The starting design is a nanobody modelled against a KTSC domain-containing protein from Alphaproteobacteria. It lies across the target's strands and loops, using all three CDR loops and part of its framework.

Target sequence: MEARIDTKEKWRNTMDRYPVTSSNLAEVGYDPELETLEVQFKSGGVYQYFNVTAVMYERLMSADSLGRYFNKEIKGHYPEAKL

Starting nanobody: QVQLVESGGGPVEAGGSLRLSCAASGRTSDIYLMAWFRQAPGKEREFLSVLKWSTGRSSIADSVKGRFTMSRDPAKITVYLQMNGLKPEDTAVYYCAALPPSALDSGGSGESGFDWGQGTQVTVSS

In silico complex, binder last:
């Protein structure tokens, strides 16, 4: 759960991502201080979405379908960058 | 609008280091995020790093993890990209970008909301 903090690397260079159950999302990570959501798609692409509040992240992670919620509420609604 | 001027690029030998700077001017109260990208000839622009201006918290892309770091000097309204252990594949034009809070209100998508610098060339010789 918090094991990544114990790695002794002092800088955060990427977010820790966790697998999710979704037809098109493979992994999701979130940094509340950066307000940045990071998504690895099953197609292989990795994207960051900026200005995603912790409330929005909690809504995503508690949605009945992560993929549907992401496509409806996040994709195309936030500034993004492809990694 | 924010104007961005990158500097610090140039030729460097493999294994060397460079520090890029990006000085912001104009409407500098209009900065939410600062970012570094690069683009090699014939390739898509690659995201490298993002920094939240208000806190200085940053993250760096996996592709340059452990070699590049991003930081800021709020007094100079400047961000830096420290690049160590440079390789020939790091050869590219490096771009600074800023995301204003106003771009968030317009519902921007993709990279369209960023203000971009003109870029600085980094050339790493073997």
């Amino acid at each position: 759960m918090e094991a990544r903090i114990d790695t002794k690397e002092k800088w955060r260079n990427t977010m820790d991502r966790y697998p999710v159950t979704s037809s098109n999302l493979a992994e999701v990570g979130y940094d509340p201080e950066l307000e940045t959501l990071e998504v690895q798609f099953k197609s292989g692409g990795v994207y960051q979405y900026f200005n995603v509040t912790a409330v929005m992240y909690e809504r995503l992670m508690s949605a009945d379908s992560l993929g549907r919620y992401f496509n409806k509420e996040i994709k195309g609604h936030y500034p993004e960058a492809k990694l | 609008q924010v104007q961005l001027v990158e500097s610090g690029g140039g030729p460097v030998e493999a294994g060397g280091s460079l520090r890029l700077s990006c000085a912001a001017s104009g409407r500098t109260s209009d900065i939410y995020l600062m970012a570094w990208f690069r683009q090699a000839p014939g390739k898509e622009r690659e995201f490298l790093s993002v920094l939240k201006w208000s806190t200085g918290r940053s993250s760096i892309a996996d592709s340059v993890k452990g070699r590049f770091t991003m930081s800021r000097d709020p007094a100079k309204i400047t961000v830096y990209l420290q690049m160590n252990g440079l390789k020939p594949e790091d050869t590219a034009v490096y771009y600074c970008a800023a995301l204003p809070p106003s771009a968030l209100d317009s519902g921007g998508s993709g990279e369209s909301g960023f203000d971009w610098g003109q870029g600085t060339q980094v050339t790493v010789s073997s």

All structures here are predicted, and each verdict on binding is computed from them rather than measured. Residues are numbered sequentially along each chain, not by an antibody scheme.

The binder's Leu33, Phe47, Val50 and Phe114 gather around target Phe50. Its Tyr32, Lys52 and Arg57 meet an acidic stretch running from target Asp31 to Glu35, while CDR3 reaches target Asn51, Pro79 and Glu80. Each mutant is built on, and compared with, the best design so far, called the parent sequence.

What does R57G do in CDR2? It is predicted to diminish binding. The binder's Arg57 forms salt bridges with target Asp31 and Glu33 and rests against Leu34. Glycine has neither the charge nor the reach, which probably explains the loss, though the mutant cannot be placed reliably on the target.

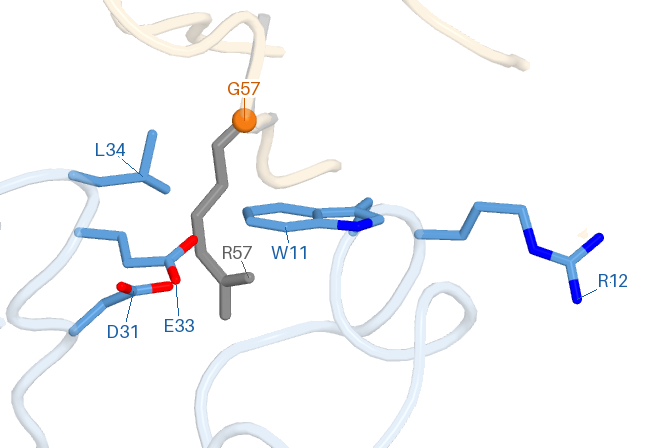
R57G beside target Asp31, Glu33 and Leu34, with the old side chain in gray, the new one in orange and target residues in blue. The close-ups each come from a single predicted structure, whose polar contacts are dashed; the text goes by what most predictions agree on, which may be fewer bonds.

How does the CDR1 change L33V fare? Predicted binding diminishes sharply. Leu33 of the parent sequence lies against target Phe50, whereas the mutant's position is uncertain. Valine is also hydrophobic, but it is shorter and branches nearer the backbone, so it may not reach the ring.

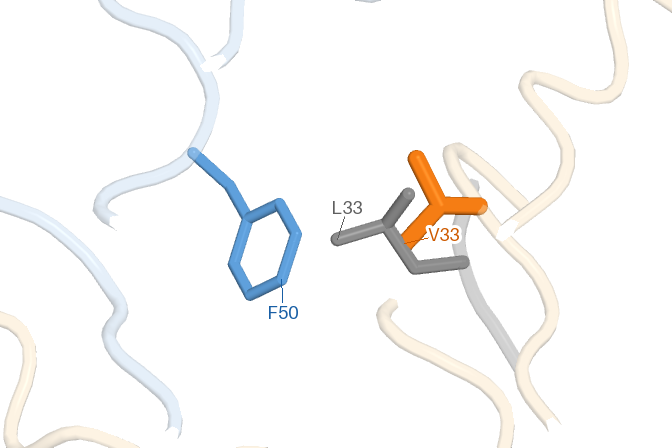
L33V next to target Phe50.

What happens with L33E+G107S? The pair is predicted to diminish binding greatly, and no dependable arrangement emerges. Glutamate would put a charge where the binder's Leu33 covers target Phe50, and serine adds a side chain where Gly107 grazes target Gly76. A charge in that hydrophobic cluster is a plausible cause, but the two effects cannot be separated.

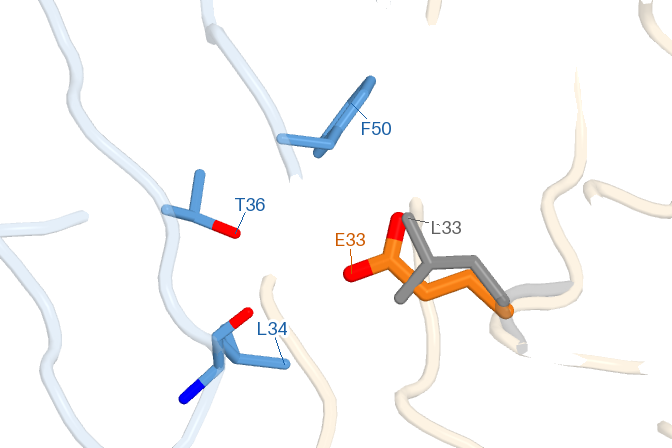
L33E laid onto the pose of the parent sequence, with target Leu34, Thr36 and Phe50.

What comes of K52R+S58G? Computed binding diminishes steeply, leaving the mutant's contacts unclear. The binder's Lys52 hydrogen-bonds to the backbone of target Glu33, leans on Leu34 and pairs with Glu35, while its Ser58 only brushes Leu34. Arginine keeps the charge, but its broader tip may fit poorly, and glycine may also loosen CDR2.

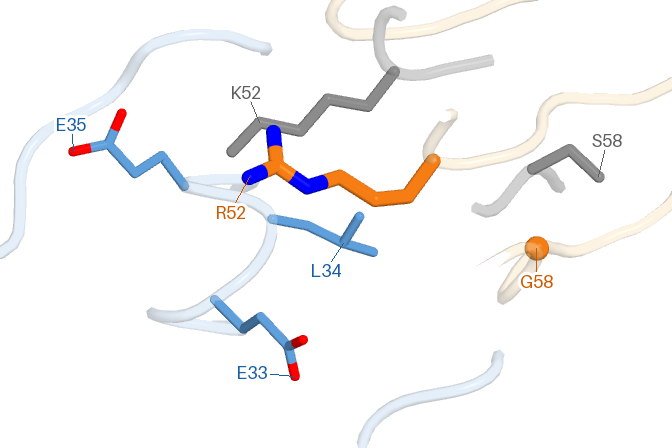
K52R+S58G near target Glu33, Leu34 and Glu35.

How does D105E+S109V play out in CDR3? It is predicted to boost binding, and this mutant becomes the parent sequence. The binder's Ser109 only skims target Gly76 and Tyr78, whereas Val109 settles against Gly76 and His77. Position 105 makes no lasting contact with either side chain. Valine's added nonpolar surface is the likelier explanation, although it is not tested alone.

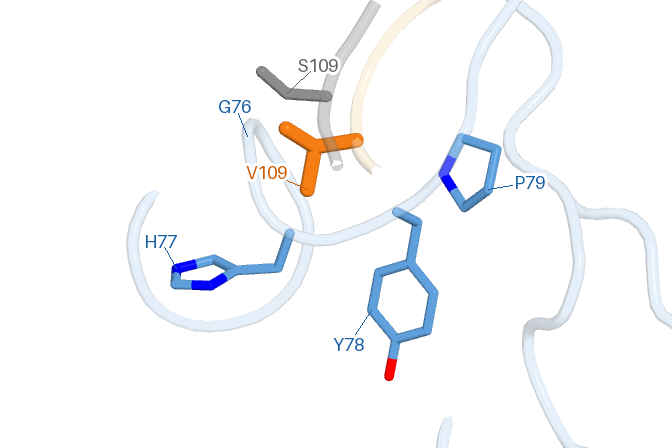
S109V alongside target Gly76, His77, Tyr78 and Pro79.

What is the effect of Y32R? This change is expected to diminish binding severely. The binder's Tyr32 hydrogen-bonds to target Glu35 and lies against Asn51. Arginine might seem a natural partner for glutamate, yet the mutant finds no convincing seat, suggesting that charge cannot replace the shape of the ring and its hydroxyl.

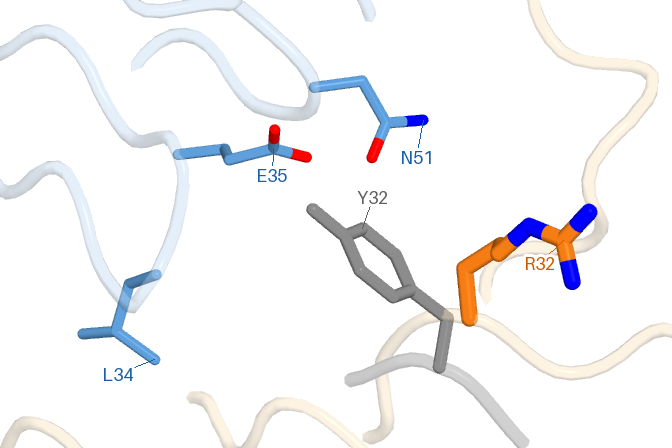
Y32R with target Leu34, Glu35 and Asn51.

Where does Y32W+R57K lead? Modelled binding is greatly diminished, and the new contacts cannot be read with confidence. Tryptophan is bulkier than the binder's Tyr32 and has no hydroxyl to offer target Glu35. Lysine keeps the charge of Arg57 but lacks its forked tip for engaging target Asp31 and Glu33. Either change could contribute.

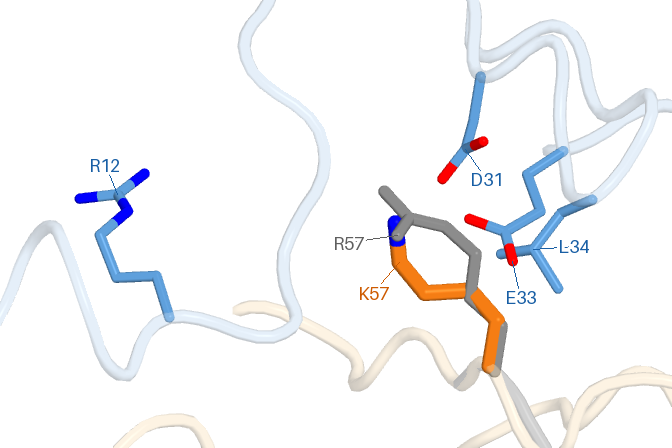
R57K among target Arg12, Asp31, Glu33 and Leu34.

What about K52L+R57K? Together they are predicted to diminish binding. The binder's Lys57 keeps the salt bridges to target Asp31 and Glu33, but Leu52 loses the hydrogen bond to Glu33 and the salt bridge to Glu35. The binder's Tyr32 also lets go of Glu35, while its Ile60 gains contact with target Asn13. The missing polar contacts point toward position 52, without clearing R57K.

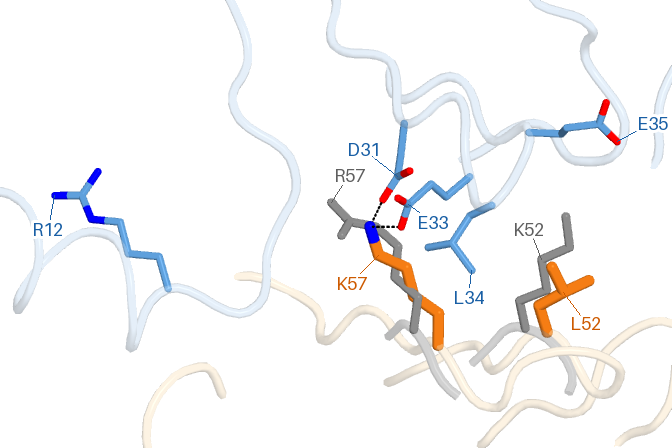
K52L+R57K facing target Asp31, Glu33, Leu34 and Glu35.

How does the design respond to S59G? Its predicted binding diminishes. The binder's Ser59 has only glancing contact with target Asn13, Thr14, Met15, Leu34 and Gln48, and the mutant's placement is unsure. These contacts do not explain the result, though extra backbone flexibility might.

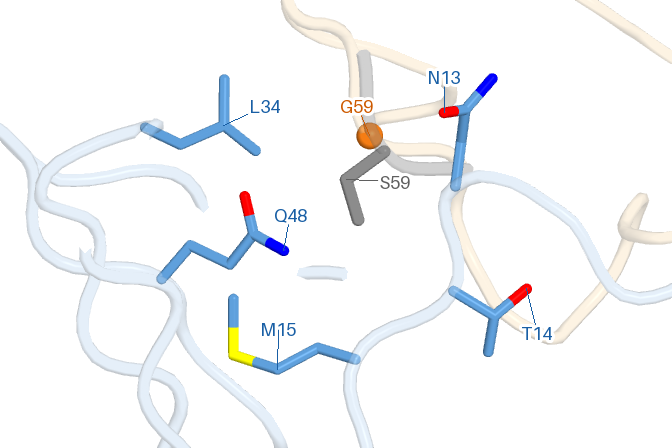
S59G amid target Asn13, Thr14, Met15, Leu34 and Gln48.

What does S58F+P101R bring? A boost in binding is predicted, and both changes enter the parent sequence. Like the serine before it, the binder's Phe58 lightly touches target Asn13 and Leu34, and it now brushes Arg12 too. Neither proline nor arginine at binder position 101 holds a steady contact, so the interface offers no clear reason for the gain.

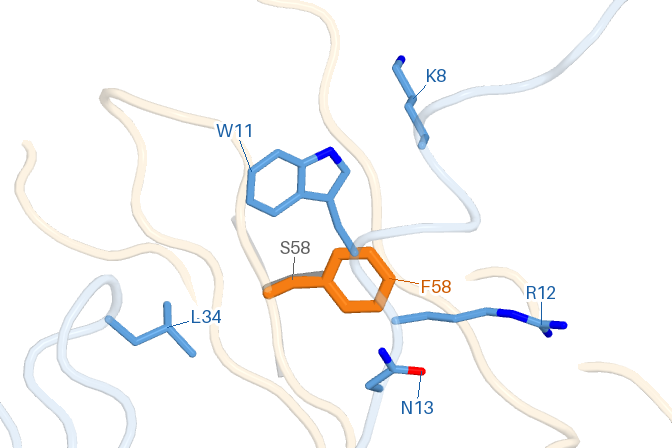
S58F near target Trp11, Arg12, Asn13 and Leu34.

What follows from K52T? It is predicted to diminish binding by a wide margin, with no trustworthy fit to the target. Threonine is uncharged and probably too short to replace the links from the binder's Lys52 to target Glu35 and the Glu33 backbone. This single change shows more directly than the earlier pairs that the lysine matters.

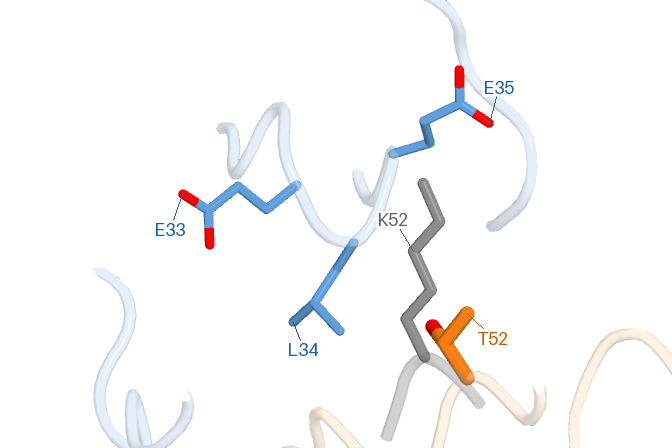
K52T beside target Glu33, Leu34 and Glu35.

How does F58T+L99Y compare with the parent sequence? Binding is computed to diminish. The binder's Thr58 gains a hydrogen bond to target Asn13, and Tyr99 sits against target Pro79 as leucine does. Binder Lys52, Ser59 and Glu111 also gain contacts with target Leu34, Gln48 and Ala81, respectively. However, the binder's Tyr32 loses its bond to target Glu35 and its Phe114 leaves target Phe50, losses that seem to outweigh the additions.

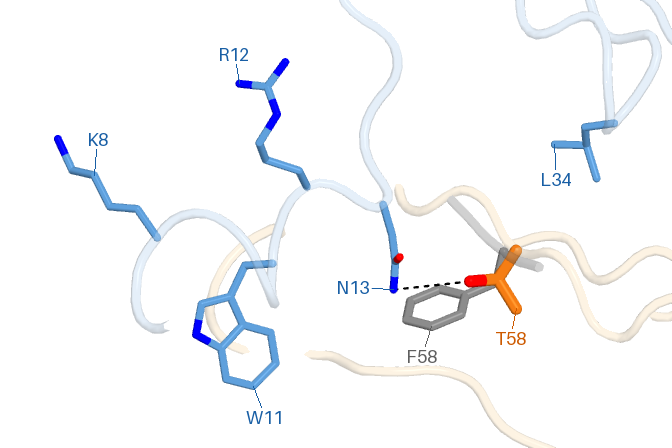
F58T with target Trp11, Arg12, Asn13 and Leu34.

What results from Y32L+L104S? This mutant is predicted to diminish binding markedly. The binder's Leu32 still meets target Asn51 but cannot hydrogen-bond to Glu35. Its Ser104 adds a hydrogen bond to Asn51 but gives up leucine's contact with target Pro79. Although binder Lys52 gains contact with target Leu34, framework residues Glu44 and Phe47 lose their bonds to target Lys82, and Ala61 parts from target Leu83. The pair may shift how the whole nanobody sits.

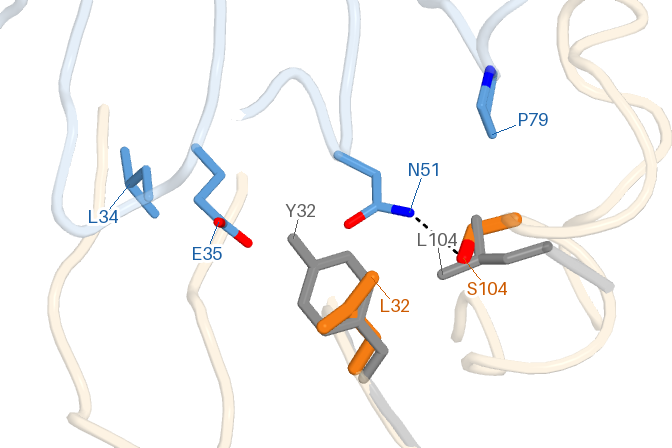
Y32L+L104S near target Leu34, Glu35, Asn51 and Pro79.

What does G113A do in CDR3? It is predicted to boost binding and joins the parent sequence. The binder's Gly113 has no stable contact with the target, whereas alanine's methyl group rests on target Pro79. This small hydrophobic contact probably helps, and alanine may also stiffen the loop.

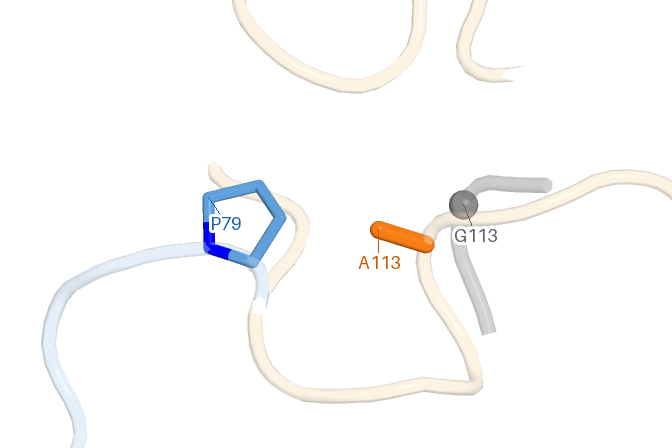
G113A next to target Pro79.

How does S59F+V109Q turn out? Predicted binding is essentially unchanged, so the parent sequence stays. The binder's Phe59 makes fuller contact than serine, lying against target Thr14, Met15, Gln48 and Leu83. Its Gln109 keeps target Gly76 and His77 but loses Tyr78. Binder Ala61 also leaves Leu83, and binder Asp62 loses its salt bridge to target Arg17, so gains and losses may cancel.

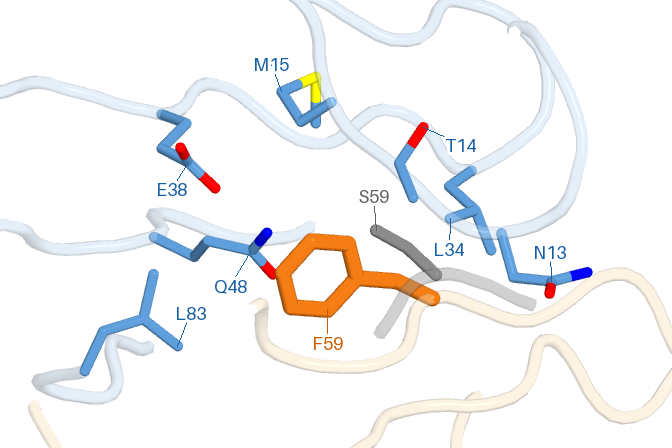
S59F among target Thr14, Met15, Gln48 and Leu83.

What difference does G108Y make? Computed binding holds about level, and the change is not kept. The binder's Gly108 grazes target Tyr78 and Pro79, and Tyr108 only skims Pro79, suggesting that the ring finds little to rest on. Binder Phe58 loses contact with target Asn13 at no evident cost.

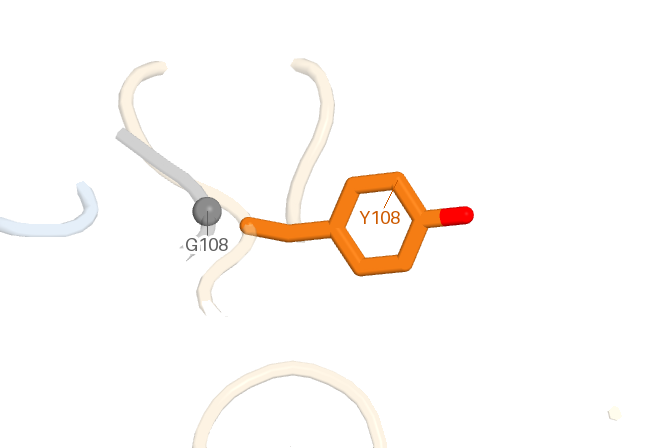
G108Y, with no target residue near enough to be drawn.

The best design overall carries S58F+P101R+D105E+S109V+G113A, which together are predicted to boost binding greatly over the start, with a confidently modelled interface.

Final nanobody: QVQLVESGGGPVEAGGSLRLSCAASGRTSDIYLMAWFRQAPGKEREFLSVLKWSTGRFSIADSVKGRFTMSRDPAKITVYLQMNGLKPEDTAVYYCAALPRSALESGGVGESAFDWGQGTQVTVSS

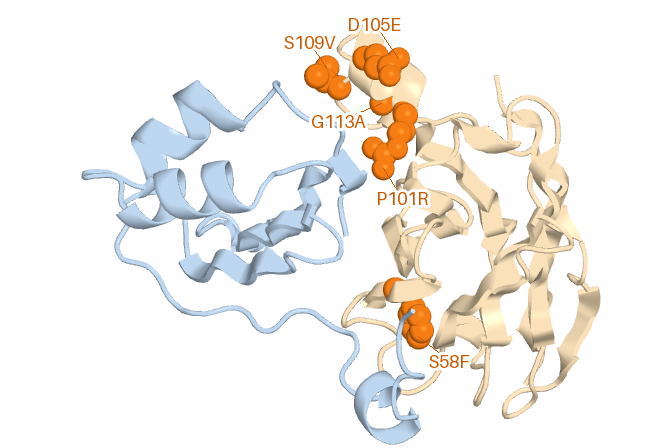
The final complex, with the target in pale blue, the binder in pale orange and the side chains that differ from the start as orange spheres.

For this target, the predictions favor a hydrophobic cluster around its Phe50, supplied by the binder's Leu33, Phe47, Val50 and Phe114, with leucine preferred to the shorter valine at 33. At the target's acidic stretch they favor specific polar partners: tyrosine at binder position 32 for Glu35, lysine at 52 for the Glu33 backbone, and a long, positive side chain at 57, arginine in the best design, for Asp31 and Glu33. Backbone hydrogen bonds complete the interface, joining binder Phe47 to target Lys82, Ile60 to Asn13, and Gly110 to Tyr78 and Glu80.

Along the target loop from Gly76 to Pro79, the predictions favor small nonpolar side chains on the binder: alanine at 113 and probably valine at 109. Phe58, Arg101 and Glu105 belong to the best design, but their separate contributions are unknown. The predictions argue against glycine at binder positions 57 and 59, against assuming that a similar side chain can stand in at 32, 33 or 52, and against gaining new hydrogen bonds at the expense of contacts with target Glu35 and Phe50.